Nanobody mutations against a 4'-phosphopantetheinyl transferase domain

The target is a 4'-phosphopantetheinyl transferase domain-containing protein from Frondihabitans.

Target sequence: MADVYLIDLDAASAPPEGASTPLDAAERERAGRFRDERDRRRYIAAHIALRELLGEARGCDPASVRILRAPCVVCLEQDHGKPFVDGGPYFNLSRSGRWALIAIADEPVGVDVEEPQDPGRLDAIRADVLAPGETTSGAPGDLLRVWVRKEAQLKASGDGLTRSMASFSVDPRVVDLGLPHGLVGAVWFTSETPATTRVRHR

Starting nanobody, numbered sequentially along the chain: QVQLQESGGGLVQAGGSLRLSCAASGSITGYSMYTWYRQAPGKQREWVATMNSNGVASYASSVEGRFTLSRDNAKNTVYLQMNSLKPEDTAVYYCNLYFALEHYWGQGTQVTVSS

Modelled complex:
């Protein structure tokens, strides 16, 4: 069983300025590094939502959730690895503009969401995305769908940072999400049998 | 956390040139892809150019032939050389880096081309 939440980061209730949030010190420090106020508020909203969902799943106060990071195998820095919570649940977070997608599952999970993209930019990255022999119908949105599916696969493992997208084909077990506003989204699980997935709005 | 800093913007007369820089902090090893976007007041952000991980540059039709991307891996910096500038090129130029399954954005640098 897995739940996937779509969150409008601009419509989420913001705490009054100066009010405490469930964020930890590392999250508050990262929030403070944003130069754009809108981007900072979106980061905060996404991480409040993540902590609320994790708190619900664990039966605890969102502020007490301890989010840890695996070592980053690409940059070798300890604070860049895939985030996890000791003892579960598994989760993954993706943000694109005003939108966030959060998956909560009882197995390793990856999610990705993207807003519509410029067709020229999509054409420019085609060789980075498609494996040899992998094709699309040629519609501009088809390549974005492949990108999103492959991102979800790479994010589920936590060690997929070393694999190029052109080195593998989309796994047929990937689940495309029906999302509003022209959003393209997908979720992927490591198990051979896809989990039942529900998209919820929060 | 990786941070991006754009620089090199300014005021220039039509027909002039500017060179923008996008410098990334931290260790950028492995797959990385840089994209320049621009946004004029009241308009949507538009794609300008992309340097893929193999070092191949691609350009929007509106800038092709006038703009050139280059990359200095030792400095973790991508440069956008902008020649034959037109008033229509006036915008805030943003650098985006895709690295480690994440997108990083700078705050932008203003380019103003007077007629």
């Amino acid at each position: 069983m897995a739940d996937v939440y779509l969150i409008d980061l601009d419509a989420a209730s913001a705490p009054p300025e100066g009010a405490s949030t469930p964020l930890d010190a590392a999250e508050r420090e990262r929030a403070g590094r944003f130069r754009d106020e809108r981007d900072r508020r979106r980061y905060i909203a996404a991480h409040i939502a993540l902590r609320e969902l994790l708190g619900e799943a664990r039966g605890c106060d969102p502020a007490s959730v301890r989010i840890l990071r695996a070592p980053c195998v690409v940059c070798l820095e300890q604070d860049h690895g895939k985030p996890f919570v000791d003892g579960g649940p598994y989760f993954n977070l993706s943000r694109s503009g005003r939108w966030a997608l959060i998956a909560i599952a009882d197995e390793p999970v990856g999610v990705d969401v993207e807003e519509p993209q410029d067709p020229g930019r999509l054409d420019a990255i085609r060789a980075d995305v498609l494996a040899p022999g992998e094709t699309t119908s040629g519609a501009p949105g088809d390549l974005l769908r492949v990108w999103v599916r492959k991102e979800a696969q790479l994010k589920a493992s936590g060690d997929g940072l070393t694999r190029s997208m052109a080195s593998f084909s989309v796994d047929p077990r990937v689940v495309d999400l029906g999302l509003p506003h022209g959003l393209v989204g997908a979720v992927w699980f490591t198990s051979e049998t896809p989990a039942t997935t529900r998209v919820r709005h929060r | 956390q990786v941070q991006l800093q754009e620089s090199g913007g300014g005021l220039v007369q039509a027909g002039g040139s500017l060179r923008l820089s996008c410098a990334a902090s931290g260790s950028i090893t492995g797959y990385s892809m840089y994209t320049w976007y621009r946004q004029a007041p009241g308009k949507q952000r538009e794609w300008v150019a992309t340097m893929n991980s193999n070092g191949v540059a691609s350009y929007a039709s509106s800038v092709e032939g006038r703009f050139t991307l280059s990359r200095d891996n030792a400095k973790n910096t991508v440069y956008l050389q902008m020649n034959s500038l037109k008033p229509e090129d006036t915008a805030v130029y943003y650098c985006n880096l895709y690295f480690a399954l994440e997108h990083y954005w700078g705050q932008g640098t203003q380019v103003t081309v007077s007629s």

Every structure and outcome here is a computer prediction, with nothing measured in the laboratory.

Round 1. What does T29S/Y98F/E102R, in CDR1 and CDR3, do to the starting nanobody? Result: predicted binding is much weaker, and no reliable pose emerges. The binder's Thr29 had hydrogen-bonded to the target's Val74 backbone, while its Tyr98 lay against Trp147 and hydrogen-bonded to Glu151. Phenylalanine lacks the hydroxyl for that bond, a possible cause, though Arg102 also reverses a charge at a position without steady contact.

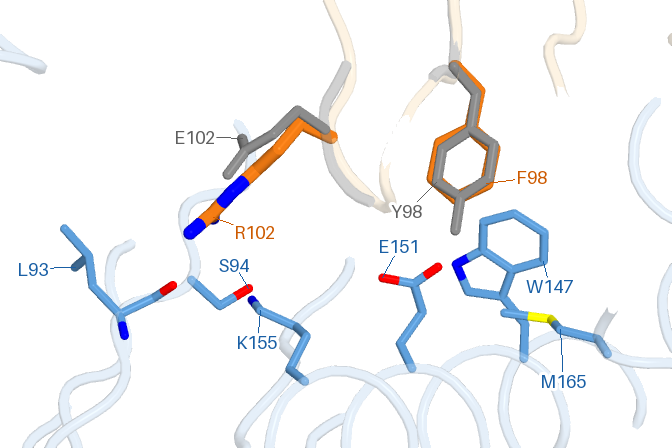
Y98F and E102R overlaid on the earlier pose near target Trp147, Glu151 and Lys155, with old side chains gray, new ones orange and target residues blue. The close-ups each come from a single predicted structure, whose polar contacts are dashed; the description keeps to bonds found in a majority of the models.

Round 2. How does Y31K/N52R/F99W, touching all three CDRs, fare? Result: it is expected to hurt badly. The binder's Tyr31 and Asn52 both hydrogen-bonded to the target's Asp128, and Phe99 rested on Cys75. Positive charges might seem to suit an aspartate, but all three replacements are long or bulky and may not fit. The variant cannot be placed with confidence.

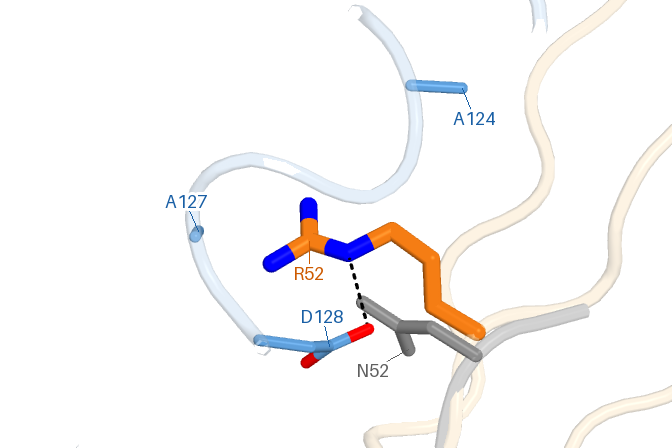
N52R with target Ala124, Ala127 and Asp128.

Round 3. What if Y98F/F99Y moves a hydroxyl one position along CDR3? Result: predicted binding drops steeply, leaving no dependable pose. The hydroxyl leaves the residue that bonded to the target's Glu151 and goes to one that touched Cys75, where it apparently cannot do the same job.

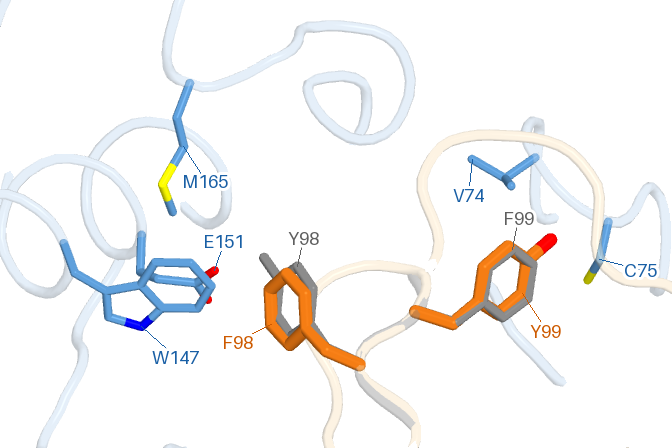
Y98F and F99Y overlaid on the earlier pose near target Cys75, Trp147 and Glu151.

Round 4. What comes of Y31L/Y98F, in CDR1 and CDR3? Result: the pair is expected to hurt greatly, and the binding mode becomes uncertain. Both replacements are hydrophobic, and neither can make the hydrogen bond its tyrosine made, to the target's Asp128 and Glu151 respectively. Either loss could matter.

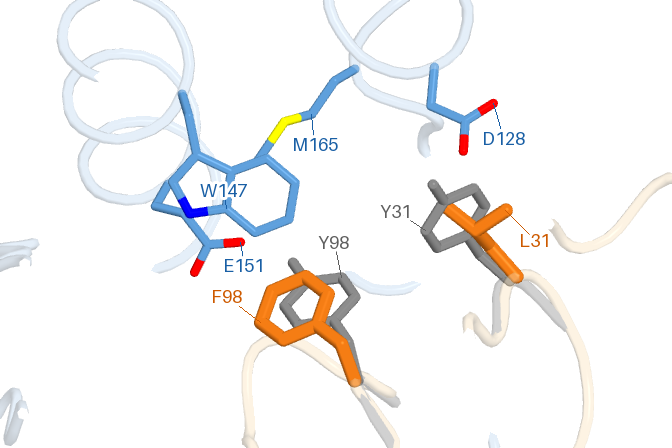
Y31L and Y98F overlaid on the earlier pose near target Asp128, Trp147 and Glu151.

Round 5. What does G30V/F99G, in CDR1 and CDR3, do? Result: predicted binding is stronger, and this becomes the parent sequence. Binder position 30 has no steady contact before or after, and Gly99 gives up the contact with the target's Cys75. Elsewhere, the binder's Tyr31 moves from Asp128 to Arg163 and Ser164, Met33 gains contact with Asp128, and Tyr37 stops packing against Arg121. Removing one glycine and adding another may let the loops settle differently, but neither mutation can take the credit alone.

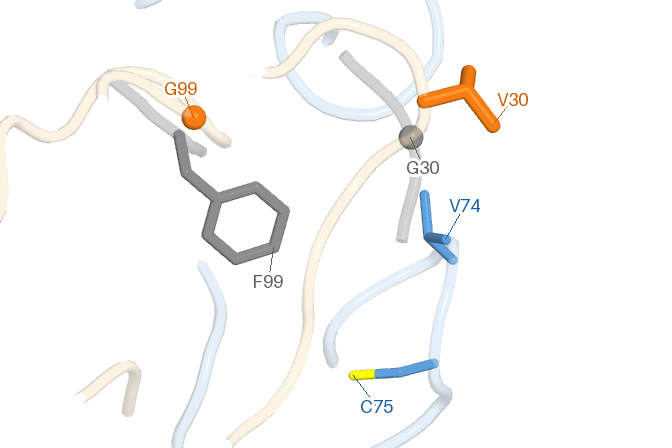
G30V and F99G with target Val74 and Cys75.

Round 6. How does the new parent sequence respond to T29F/N54D/Y98F, one mutation in each CDR? Result: predicted binding is far weaker, with no trustworthy pose. The binder's Thr29 only grazed the target's Leu161, and Asn54 only grazed Asp128. Asp54 could repel that aspartate, and Phe98 again forfeits the hydrogen bond to Glu151.

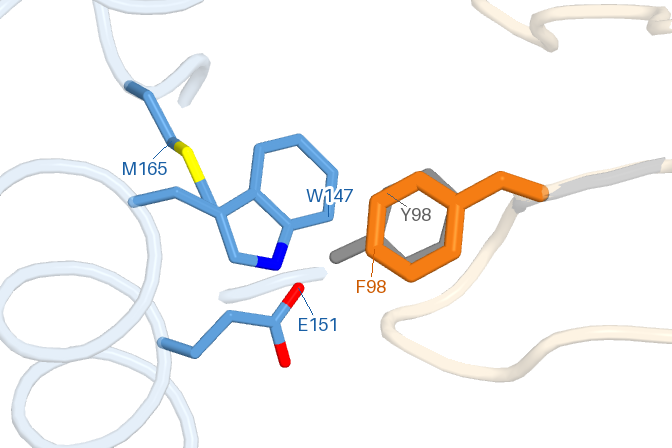
Y98F overlaid on the earlier pose near target Trp147, Glu151 and Met165.

Round 7. What happens with T50I/Y98F/L101A, in CDR2 and CDR3? Result: a large loss in binding is predicted, and the model settles on no clear arrangement. The binder's Thr50 sat against the target's Ala124, and Leu101 against Leu154, Lys155 and Gly160. Alanine would cover much less of that patch, although the missing hydroxyl at 98 could also explain the loss.

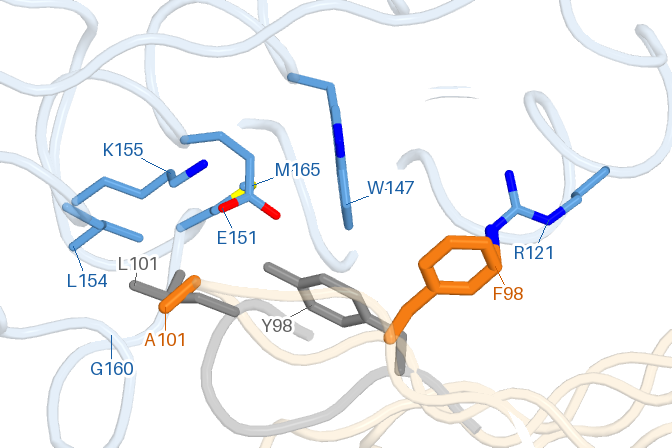
Y98F and L101A with target Trp147, Glu151, Leu154, Lys155 and Gly160.

Round 8. What about T50S/L101F, at two of the same positions? Result: this is expected to hurt severely. Binder Tyr98 is intact, yet no credible pose is found. Serine removes a methyl group beside the target's Ala124, and a rigid phenyl ring may fit poorly where leucine met Leu154 and Lys155.

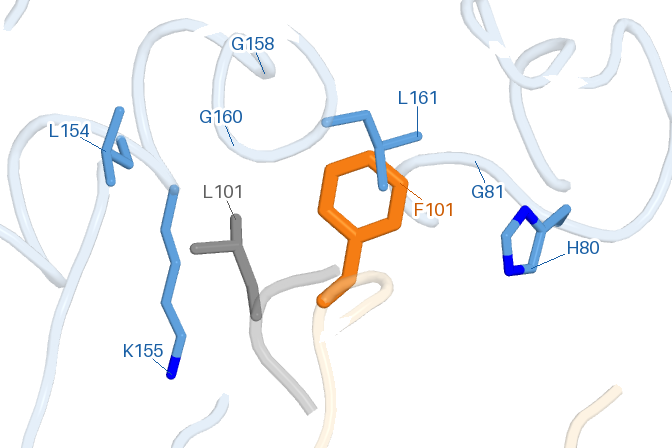
L101F overlaid on the earlier pose near target Leu154, Lys155 and Gly160.

Round 9. Where does S58N/Y98L, in the CDR2 and CDR3 regions, lead? Result: predicted binding falls sharply, and the pose is unresolved. Asparagine brings a larger polar group to where the binder's Ser58 touched the target's Ala124. Leu98 offers neither a ring for Trp147 nor a hydrogen bond for Glu151.

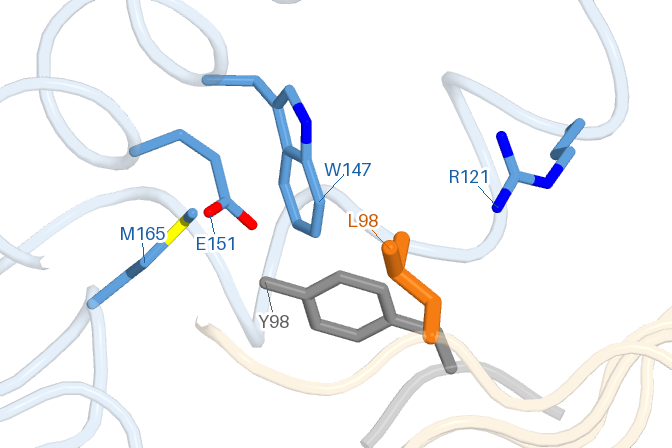
Y98L with target Arg121, Trp147, Glu151 and Met165.

Round 10. What is the effect of S27L/Y98R/L101E, in CDR1 and CDR3? Result: predicted binding is about the same, and the parent sequence stays. The binder's Arg98 still lies against the target's Trp147 and forms a salt bridge with Glu151, suggesting that this position needs a polar partner for the glutamate more than tyrosine itself. Glu101 trades leucine's packing for contacts with Lys82 and Pro83, a hydrogen bond to Asn92 and a backbone hydrogen bond to Lys155. Leu27 extends serine's Cys75 contact to Val74 and His80. Gains and losses may cancel.

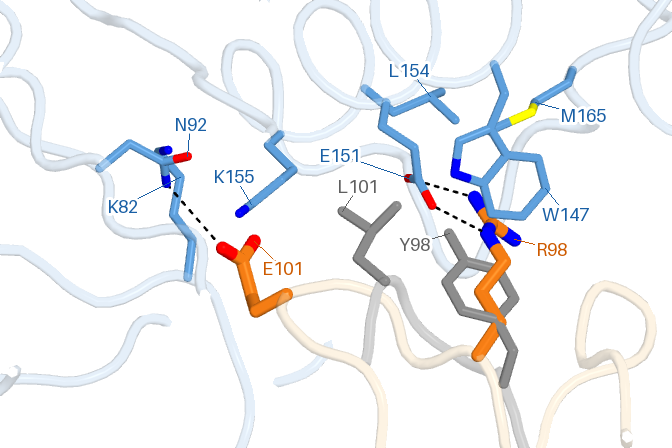
Y98R and L101E with target Lys82, Asn92, Trp147, Glu151 and Lys155.

Round 11. How does S27N/Y31D, both in CDR1, compare? Result: it is expected to hurt. The binder's Asn27 exchanges the target's Cys75 for packing and a hydrogen bond with His80. Asp31 makes no lasting contact, whereas tyrosine lay against Arg163 and Ser164. A negative charge near arginine sounds attractive, but the short side chain probably cannot replace the ring's surface.

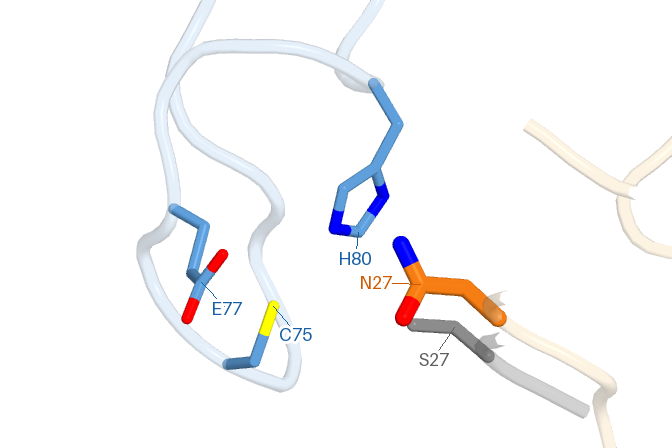
S27N with target Cys75, Glu77 and His80.

Round 12. What follows from M33V/T50D/L101Y, spread over the three CDRs? Result: predicted binding is much weaker, without a convincing pose. The binder's Met33 reached the target's Ile125, Asp128 and Trp147, and valine may be too short for that. Asp50 puts a charge by nonpolar Ala124, and Tyr101 brings a large ring to the Leu154 patch. Any of these could be responsible.

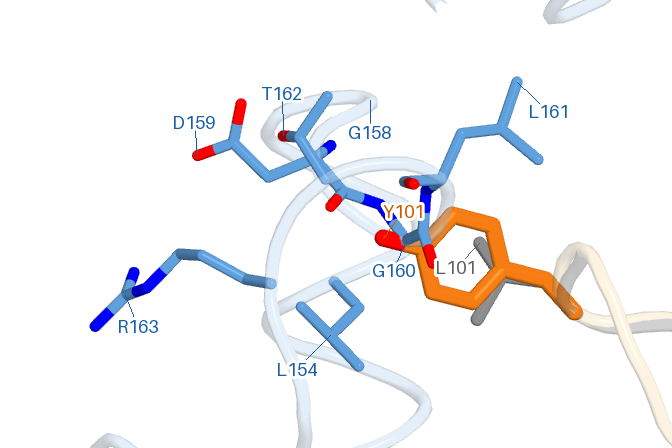
L101Y overlaid on the earlier pose near target Leu154, Gly160 and Leu161.

Round 13. What does Y31H/M33L/S53N do in CDR1 and CDR2? Result: though conservative, the set is expected to hurt considerably. The binder's Ser53 held the target's Asp128 through side-chain and backbone hydrogen bonds, which asparagine might disturb. His31 offers a smaller ring to Arg163, and Leu33 a different shape to Ile125 and Trp147. With no firm pose, the cause stays open.

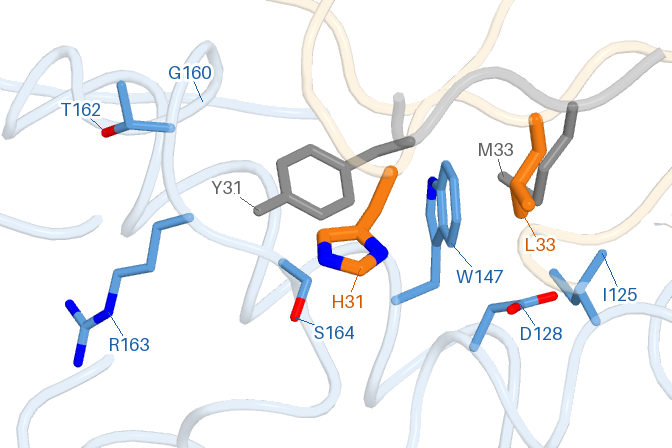
Y31H and M33L with target Ile125, Asp128, Trp147, Arg163 and Ser164.

Round 14. How does T50F/N52R/S53R, all in CDR2, turn out? Result: predicted binding is far weaker, and the nanobody's placement is uncertain. The binder's Thr50 touched the target's Ala124, Asn52 brushed Ala124 and Asp128, and Ser53 bonded to Asp128. Three large residues probably crowd this helix, outweighing any attraction between arginine and aspartate.

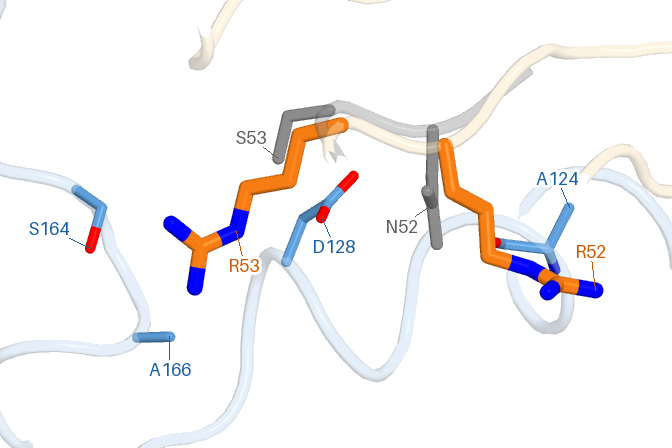
N52R and S53R overlaid on the earlier pose near target Ala124 and Asp128.

Round 15. What happens with Y31L/H103K, in CDR1 and CDR3? Result: predicted binding is weaker. The binder's Leu31 keeps the contacts with the target's Arg163 and Ser164. Lys103, replacing a histidine with only glancing contacts, forms a salt bridge to Glu114 and hydrogen bonds to the Arg95 and Val113 backbone. However, the pose shifts: Tyr98 gains hydrogen bonds to Glu114 and Trp147, but Leu101 loses Leu154, and the binder's framework Arg45 approaches the target's Arg38. That repulsion and lost packing may outweigh the new bonds.

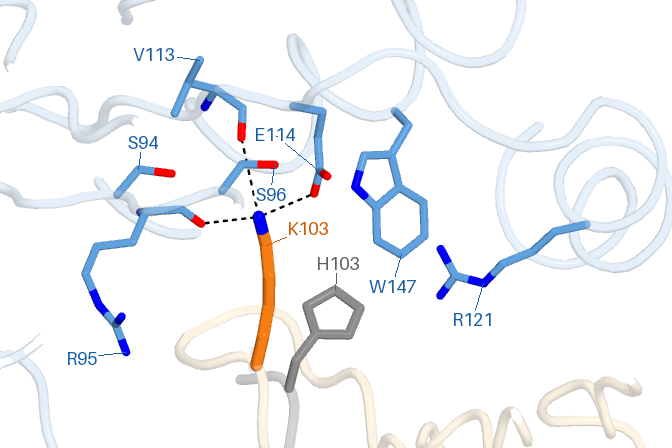
H103K with target Arg95, Val113 and Glu114.

Round 16. What does M33I/S58F/H103N, one mutation in each CDR region, bring? Result: it is expected to help, and becomes the parent sequence. The binder's Ile33 keeps methionine's contacts with the target's Ile125, Asp128 and Trp147, and Phe58 meets Ala124 as serine did. Asn103 drops histidine's faint contacts with Glu114, Arg121 and Trp147. A less flexible chain at 33 or more nonpolar surface at 58 might help, but the contacts do not explain the gain.

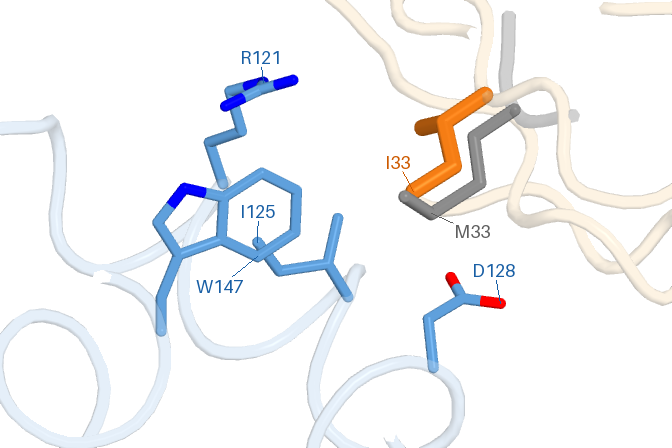
M33I with target Arg121, Ile125, Asp128 and Trp147.

The best design overall carries G30V/M33I/S58F/F99G/H103N, from rounds 5 and 16. Its interface is modelled with confidence, and its predicted binding is far stronger than the starting nanobody's.

Final sequence: QVQLQESGGGLVQAGGSLRLSCAASGSITVYSIYTWYRQAPGKQREWVATMNSNGVAFYASSVEGRFTLSRDNAKNTVYLQMNSLKPEDTAVYYCNLYGALENYWGQGTQVTVSS

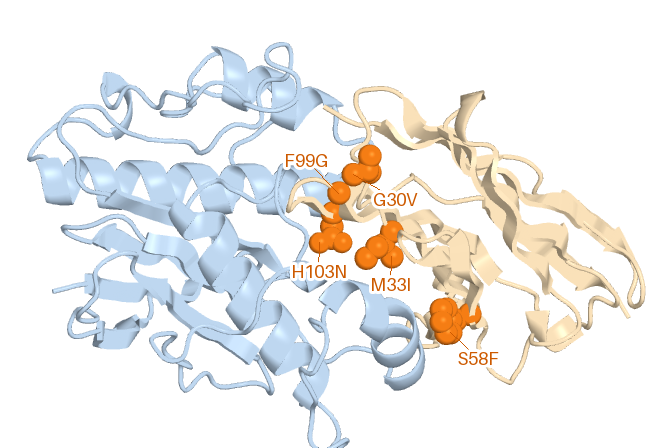
The final complex, with the target pale blue, the binder pale orange and side chains that differ from the start as orange spheres.

So what does this target want? The predictions favor a side chain at binder position 98 that both lies against the target's Trp147 and bonds to Glu151: tyrosine, or possibly arginine. Every variant with phenylalanine or leucine there fared badly, though always alongside other mutations. Nearby, the binder's Ala100 and Leu101 cover the target's Leu161, Leu154, Lys155 and Gly160. Glutamate at 101 was tolerated in one combination, while sets with alanine or an aromatic ring there were not.

Along the target helix from Gly120 to Asp128, the favored binder has Thr35 and Tyr37 hydrogen-bonding to Arg121, with framework Trp47 packed alongside. Thr50 and Phe58 meet Ala124, hydrophobic Ile33 meets Ile125 and Trp147, and small, polar Ser53 bonds to Asp128. Position 31 appears to need enough bulk to cover Arg163 and Ser164, and the Val30/Gly99 pair is worth keeping despite making no steady contact. The predictions argue against crowding CDR2 with large residues, placing aspartate at 31, and adding a salt bridge at the cost of packing and like-charge repulsion elsewhere.